# Side-chain changes in a minibinder for a Streptomycetaceae helicase-associated domain

The starting design was a 73-residue minibinder with two helices, modelled against a helicase-associated domain-containing protein from Streptomycetaceae, possibly a single domain of it.

Target sequence: MYADAAAFHAEHHHLDPTDPDHDSPLMTWIARQRHLKGCGELAPARITELDALGMIWSKNAGAWERGHAYARAWAARTGHLAIPVKATLDGYAVGAWMRRQRKAAGLTDHQHHNLDALDPLWQLEPDWNRSYRRLTAYLAEGGSLTGPVNRTGHTSDPHFRPGSWLRKQNRLASTGGHTAQQTALLDALGPWQTTSPSQPH

Starting design: MKLKKIIKIFLKLFRPFLEDFRKNVKKLLKKASSSGGGFNPKKFYKKVKRYFRSNFYIYEFAFKLAAERILKQ

Structure prediction before any mutation:
């Protein structure tokens, strides 16, 4: 049964099977693990093993643990939590869930830490976050912060237009349109502003 | 030497982080002072700590990226 759970996780990056016709023995076994844990009868080593597979201990569909398991699965596939708002993963509305986390006033320290561990940039607006990551990939492949605008980025991302995006960032900078976090992230890449009103001090 | 460049970028990133942190602590203090029911120091400190920790990870990411780019020269 654990091997079946591990195989499900290897394919889906979560442990929330929802097809009762095809996953019924696994779903039953998972329910038994939840019961044993609730009774204090599940070994700590087994709890650790199931946590590593993305086990969801609460049956409540609104439980924060469930949303986190799907966010973890998305991050395992993509490397980030800049999830488009309308995106789903195996029928779960993980994009909407992440939007709610970015808007939430009351995340616990544990919840915040668990999202930070998946993507330190998760709080950024997701379209900006994805474009920033596309720019960093362009630079890592030998691109430049300066040069002809509207050039194709690189072979792995031929539709990204780094010059166009940088011009937009320069317009935003001229009007104070960036958060401090966005400014720090852009500055980390090197000199990116084409005109600077600031003096050498 | 690359160490001087890394220290310089650390300072360039961390000063704006501290200023942003200061501004937001000021906002949180204003909210806590103008709310009915009086000032709650534990609630205020918890919000300040949370803001610092969450934003620190973004600046840490920026610093790590900048350092990696300097070391690859």
């Amino acid at each position: 049964m654990y091997a079946d759970a591990a195989a499900f996780h290897a394919e889906h990056h979560h442990l929330d099977p929802t097809d009762p016709d095809h996953d019924s023995p696994l779903m039953t076994w998972i329910a038994r693990q939840r019961h044993l844990k609730g009774c204090g009868e599940l070994a700590p080593a087994r709890i650790t093993e199931l946590d590593a597979l993305g086990m969801i201990w609460s049956k409540n569909a609104g439980a924060w643990e469930r949303g986190h398991a799907y966010a973890r699965a998305w991050a395992a596939r993509t490397g980030h939590l800049a999830i488009p708002v309308k995106a789903t993963l195996d029928g779960y509305a993980v994009g909407a869930w992440m939007r709610r986390q970015r808007k939430a006033a009351g995340l616990t320290d544990h919840q915040h830490h668990n999202l930070d561990a998946l993507d330190p940039l998760w709080q950024l607006e997701p379209d900006w976050n994805r474009s920033y990551r596309r720019l960093t990939a362009y630079l890592a492949e030998g691109g430049s912060l300066t040069g002809p605008v509207n050039r194709t980025g690189h072979t792995s991302d031929p539709h990204f237009r780094p010059g166009s995006w940088l011009r937009k960032q320069n317009r935003l900078a001229s009007t104070g349109g960036h958060t401090a976090q966005q400014t720090a992230l852009l500055d980390a890449l090197g000199p990116w502003q084409t005109t600077s009103p600031s003096q050498p001090h | 030497m690359k160490l001087k460049k890394i220290i310089k970028i650390f300072l360039k990133l961390f000063r704006p982080f501290l200023e942003d942190f200061r501004k937001n602590v000021k906002k949180l203090l204003k909210k806590a002072s103008s709310s009915g029911g009086g000032f709650n120091p534990k609630k205020f400190y918890k919000k300040v700590k949370r803001y610092f920790r969450s934003n620190f990870y973004i600046y840490e990411f920026a610093f790590k990226l900048a350092a990696e780019r300097i070391l690859k020269q």

The binder's second helix made most of the contacts, with Ile58, Phe61, Ala62 and Leu65 covering a patch formed by the target's Leu121, Leu185 and Leu189. Its Arg50 and Arg53 paired with target Asp109, while the first helix lay along target Ala180, Ala184 and Asp187.

All structures and outcomes here were computed, not measured in experiments. Every change was made in the binder, starting from the best design so far, called the parent.

## Round 1: leucine 13 to phenylalanine, glutamate 60 to serine

Leu13 touched target Ala184, and Glu60 had no steady contact. The variant's predicted binding outperformed the parent's, and both changes were kept. Phe13 extended to target Asp187 and Ala188, while Ser60 stayed clear. The ring probably covered this alanine-rich surface more fully, though it was not tested alone.

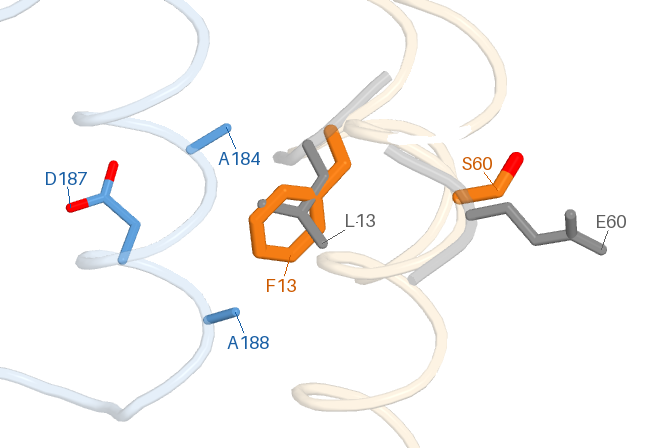
Leucine 13 to phenylalanine and glutamate 60 to serine, with target Ala184, Asp187 and Ala188; old side chains are gray, new ones orange and target residues blue. Only one of the repeated predictions is pictured each time, with dashes for its possible hydrogen bonds; the text follows the consensus of the predictions, so the two can differ.

## Round 2: serine 54 to glutamine, tyrosine 57 to asparagine, isoleucine 58 to valine, glutamate 68 to glutamine

On the target, Ser54 hydrogen-bonded to His112 and Gln123, Tyr57 lay against Asp116 and Pro120, and Ile58 met Leu121, Leu124, Gln181 and Leu185. Glu68 had no partner.

The set was a predicted gain for binding and was carried forward. Gln54 rested against target Gln123 with a backbone hydrogen bond, Val58 kept isoleucine's partners, and Asn57 hydrogen-bonded to target Asp116. An amide may suit that carboxylate better than a ring, but the credit could not be divided.

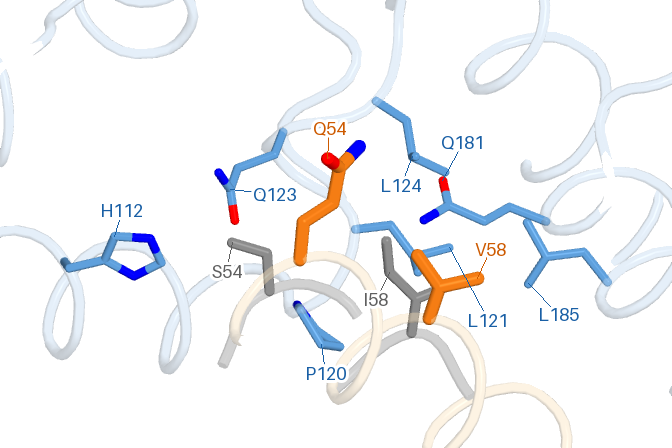
Isoleucine 58 to valine and serine 54 to glutamine, with target residues including Leu121, Gln123 and Leu185.

## Round 3: phenylalanine 13 to leucine, arginine 53 to methionine, leucine 65 to glutamine

Phe13 covered target Ala184 and Ala188, Arg53 paired with target Asp109, and Leu65 touched target Ala188 and Leu189. With these changes, binding was expected to be poorer, so the parent stayed. Met53 lost the salt bridge, and Leu13 and Gln65 only grazed the target. Thinner nonpolar coverage was a plausible cause.

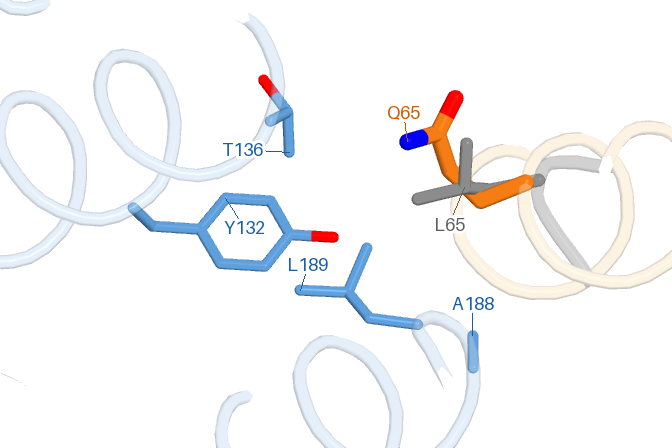
Leucine 65 to glutamine, with target Tyr132, Thr136, Ala188 and Leu189.

## Round 4: phenylalanine 61 to leucine, arginine 69 to tyrosine

Phe61 spanned target Pro120, Leu121, Arg133 and Leu185, and Arg69 hydrogen-bonded to the backbone of target Ala188 and Leu189. The variant underperformed the parent in predicted binding and was dropped. Leu61 reached only target Leu121, and Tyr69 made no lasting contact. Leucine was perhaps too small to fill the ring's place.

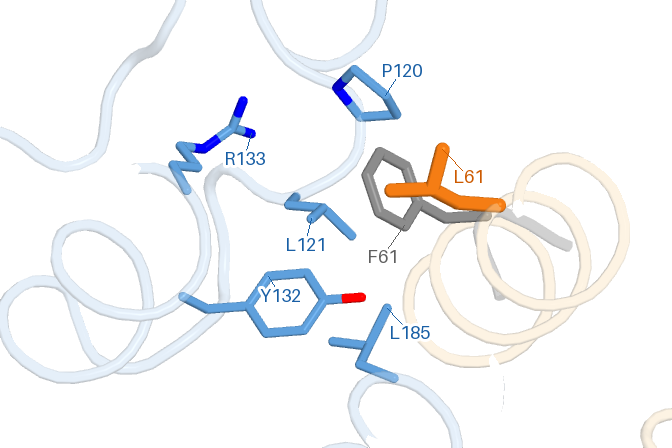
Phenylalanine 61 to leucine, with target residues including Pro120, Leu121, Arg133 and Leu185.

## Round 5: asparagine 55 to arginine, arginine 69 to threonine

Asn55 hydrogen-bonded to target Gln181, and Arg69 to the target backbone. The pair was computed to be binding-neutral and was not kept. Both changes removed these bonds, suggesting that they were dispensable and that position 61 had mattered more in round 4.

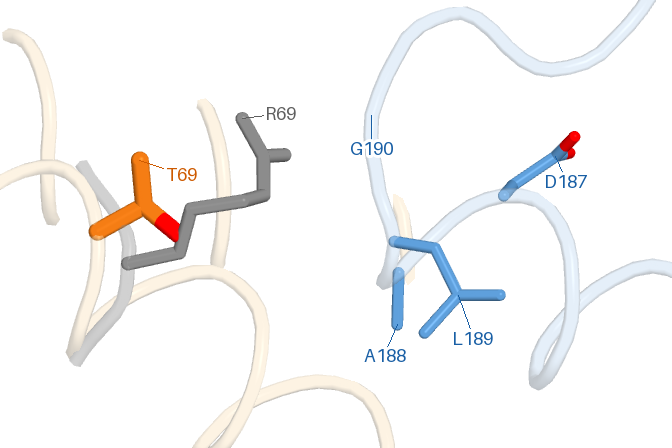
Arginine 69 to threonine, with target Asp187, Ala188, Leu189 and Gly190.

## Round 6: aspartate 20 to proline, arginine 53 to isoleucine, phenylalanine 61 to arginine

Asp20 touched target Ala180, Arg53 paired with target Asp109, and Phe61 sat in the leucine patch. Binding was predicted to be far poorer, and the parent stayed. No reliable binding arrangement emerged. Proline could have disrupted the first helix, and Arg61 would have put a positive charge among leucines and near target Arg133.

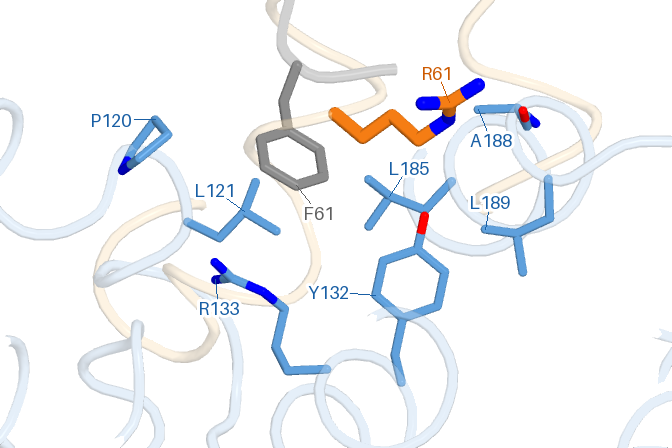
Phenylalanine 61 to arginine, overlaid on the parent's pose, with target residues including Leu121, Arg133 and Leu185.

## Round 7: arginine 53 to isoleucine, asparagine 55 to alanine, lysine 72 to alanine

Arg53 met target Asp109 and His112, Asn55 bonded to target Gln181, and Lys72 had no partner. The variant's modelled binding outperformed the parent's, making it the new parent.

Ile53 and Ala55 only brushed the target. However, binder Arg50 shifted to pair with target Asp109, and binder Asp20 regained a hydrogen bond to target Gln181. This rearrangement may explain the gain, and it suggested that losing Arg53 had not caused the earlier setbacks.

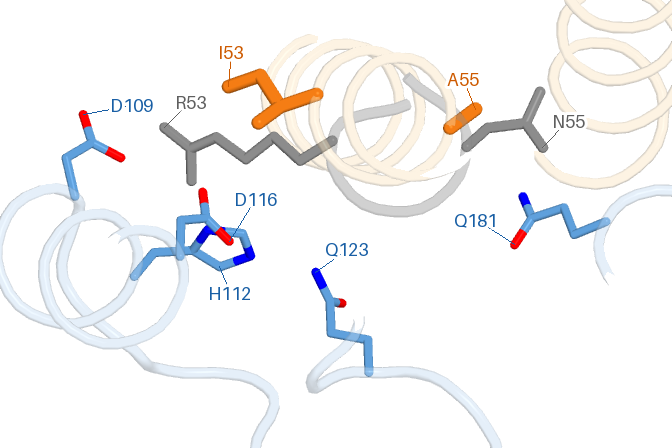
Arginine 53 to isoleucine and asparagine 55 to alanine, with target residues including Asp109, Asp116 and Gln181.

## Round 8: alanine 55 to histidine, tyrosine 59 to asparagine

Ala55 skimmed target Gln181, while Tyr59 lay against target Gln181 and Ala184. The pair was a large predicted loss for binding and was discarded. His55 hydrogen-bonded to target Gln181, but binder Asp20, Tyr51 and Gln54 no longer did, and Asn59 scarcely reached target Ala184. Either the missing ring or the disturbed bonding could have been responsible.

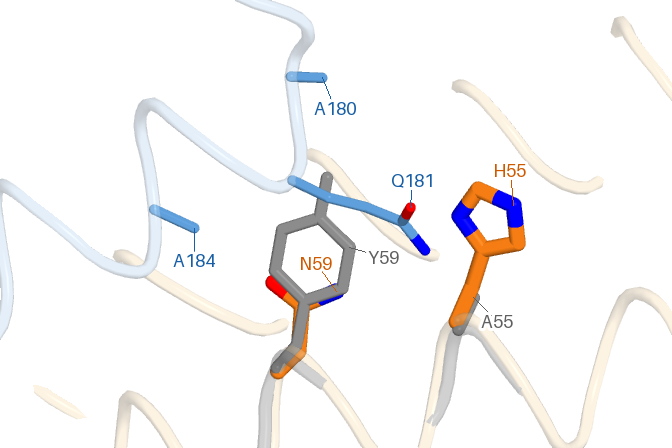
Tyrosine 59 to asparagine and alanine 55 to histidine, with target Ala180, Gln181 and Ala184.

## Round 9: methionine 1 to serine, asparagine 24 to glycine, phenylalanine 52 to lysine

None of these residues had a steady partner on the target. Binding was expected to be comparable, and the parent stayed. The replacements also remained clear of the target, which probably explained the tolerance.

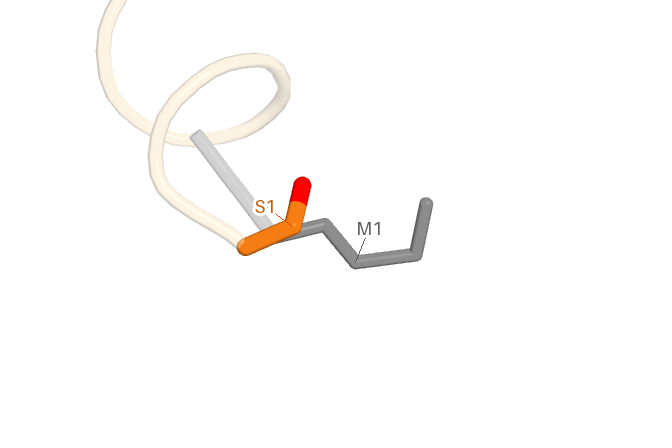
Methionine 1 to serine, with no target residue near enough to draw.

## Round 10: isoleucine 9 to alanine, serine 34 to lysine

Both first-helix residues lacked steady target contacts. The variant's predicted binding paralleled the parent's, and it was not kept. Neither replacement engaged the target, and binder Arg69 lost contacts at no apparent cost.

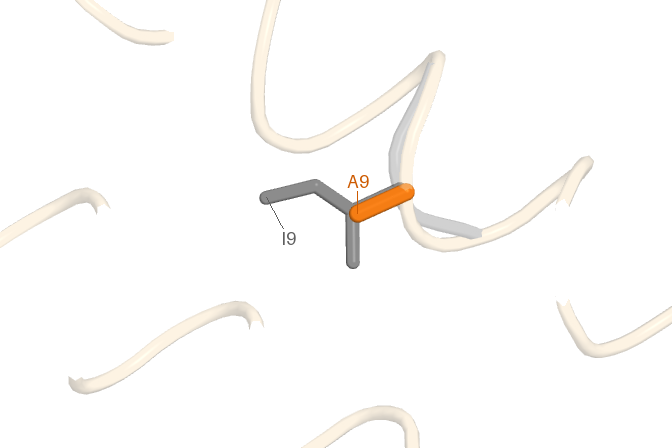
Isoleucine 9 to alanine, with no target residue close enough to show.

## Round 11: asparagine 57 to aspartate, leucine 65 to lysine, alanine 66 to glutamate

Asn57 bonded to target Asp116, while Leu65 and Ala66 touched target Ala188. The set was a computed loss for binding and was dropped. Asp57 placed a negative charge beside target Asp116, probably causing repulsion. Lys65 and Glu66 still touched target Ala188 but brought charges onto a largely nonpolar surface.

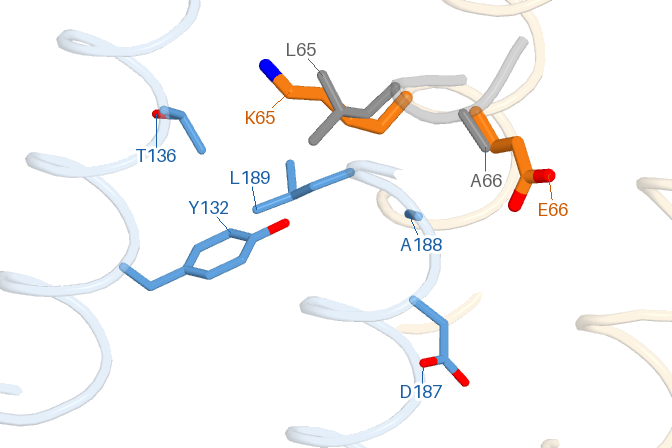
Leucine 65 to lysine and alanine 66 to glutamate, with target residues including Thr136, Ala188 and Leu189.

## Round 12: aspartate 20 to leucine, tyrosine 51 to phenylalanine, valine 58 to aspartate

Asp20 and Tyr51 hydrogen-bonded to target Gln181, and Val58 nestled against target Leu121 and Leu185. Binding was expected to be much poorer, so the parent stayed. The variant could not be placed on the target with confidence. Burying Asp58 among leucines was the likeliest cause, though the other changes also removed hydrogen-bonding groups.

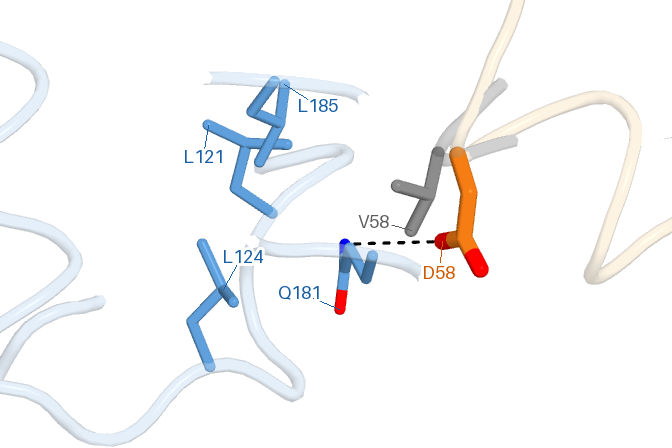
Valine 58 to aspartate, with target Leu121, Leu124, Gln181 and Leu185.

## Round 13: arginine 50 to lysine, tyrosine 59 to lysine, phenylalanine 61 to leucine, alanine 62 to serine

Arg50 paired with target Asp109, Tyr59 covered target Gln181 and Ala184, and Phe61 and Ala62 met target Leu185. The variant fell far below the parent in predicted binding and was discarded. Its position on the target was uncertain. Removing both rings while adding polar groups probably weakened the hydrophobic center.

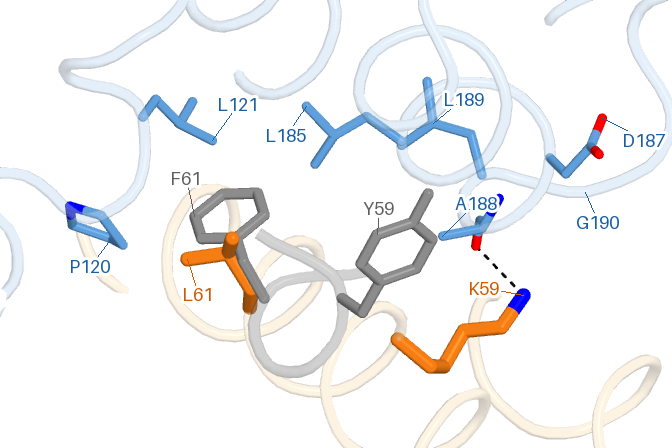
Phenylalanine 61 to leucine and tyrosine 59 to lysine, with target residues including Leu121, Leu185 and Ala188.

## Round 14: arginine 50 to threonine, glutamine 54 to leucine, alanine 55 to asparagine, arginine 69 to threonine

On the target, Arg50 engaged Leu107, Asp109 and His112, Gln54 met Gln123 and Gln181, Ala55 skimmed Gln181, and Arg69 reached Leu139 and Leu189. The set was a predicted loss for binding and was not kept.

Thr50 lost the salt bridge, and Leu54 the hydrogen bond to target Gln181. These were the likelier causes, since Asn55 and Thr69 had been tolerated before.

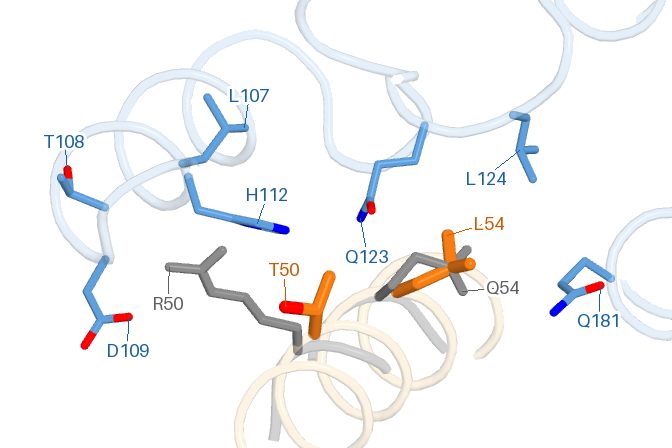
Arginine 50 to threonine and glutamine 54 to leucine, with target residues including Asp109, Gln123 and Gln181.

## Round 15: arginine 22 to lysine, tyrosine 51 to leucine, phenylalanine 52 to lysine

Only Tyr51 had a steady contact, a hydrogen bond to target Gln181. Binding was expected to be comparable, and the parent stayed. Leu51 gave up that bond, suggesting it contributed little.

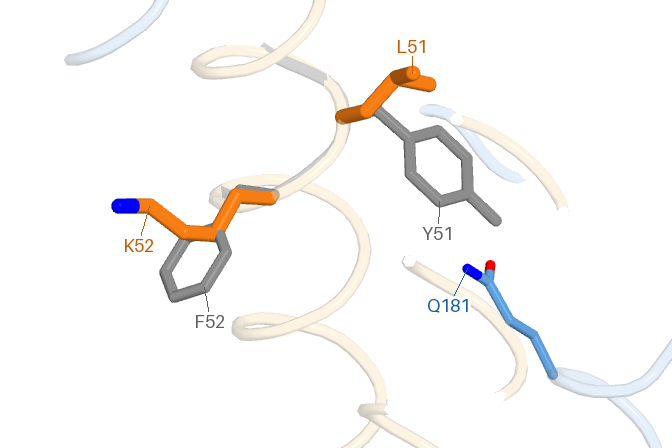
Tyrosine 51 to leucine and phenylalanine 52 to lysine, with target Gln181.

## Round 16: phenylalanine 13 to leucine, aspartate 20 to asparagine, tyrosine 59 to histidine, alanine 66 to methionine

Phe13, Tyr59 and Ala66 lined the target helix from Gln181 to Ala188, and Asp20 bonded to target Gln181. The variant's predicted binding badly underperformed the parent's, and it was dropped. Leu13 lost contact, Asn20 lost the hydrogen bond, His59 kept only target Ala184, and Met66 still touched target Ala188. Reduced coverage of that helix was the probable reason.

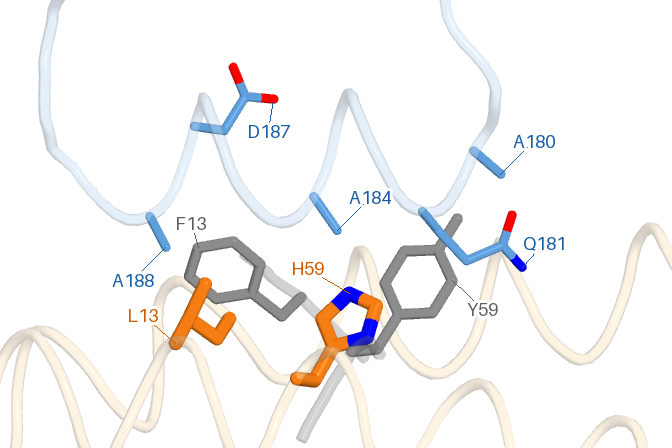
Tyrosine 59 to histidine and phenylalanine 13 to leucine, with target residues including Gln181, Ala184 and Ala188.

## The final design

The best design came from round 7 and carried the changes of rounds 1, 2 and 7. It was predicted to bind far better than the start, with a confidently modelled interface.

Final design: MKLKKIIKIFLKFFRPFLEDFRKNVKKLLKKASSSGGGFNPKKFYKKVKRYFIQAFNVYSFAFKLAAQRILAQ

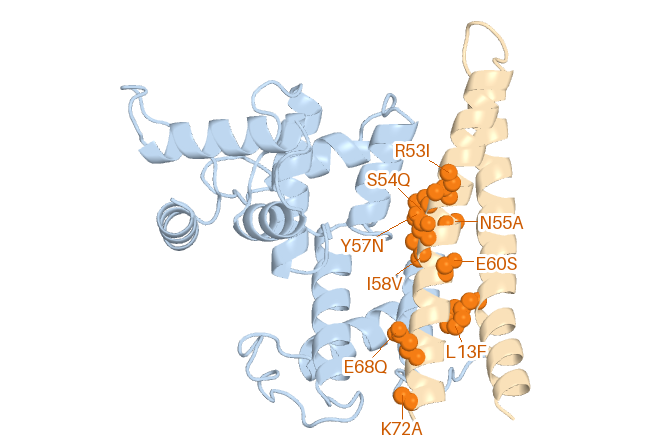
The whole final complex, with the target pale blue, the binder pale orange and side chains that differ from the start as orange spheres.

## What the target wants from a binder

Changes always came in groups, so these preferences are inferences. The predictions favored a nonpolar center, with binder Val58, Phe61 and Ala62 over the target's Leu121 and Leu185 patch, and Leu65 and Ala66 by target Ala188. They also favored large rings at binder positions 13 and 59, covering the target helix around Ala184.

At the rim, they favored binder Arg50 facing target Asp109, neutral Asn57 beside target Asp116, and Gln54 and perhaps Asp20 bonding to target Gln181. Binder positions 51, 53, 55 and 69 could give up their polar contacts.

The predictions argued against charge at binder positions 58 and 61, polar replacements at 65, an acid beside target Asp116, and smaller side chains at 13, 59 and 61.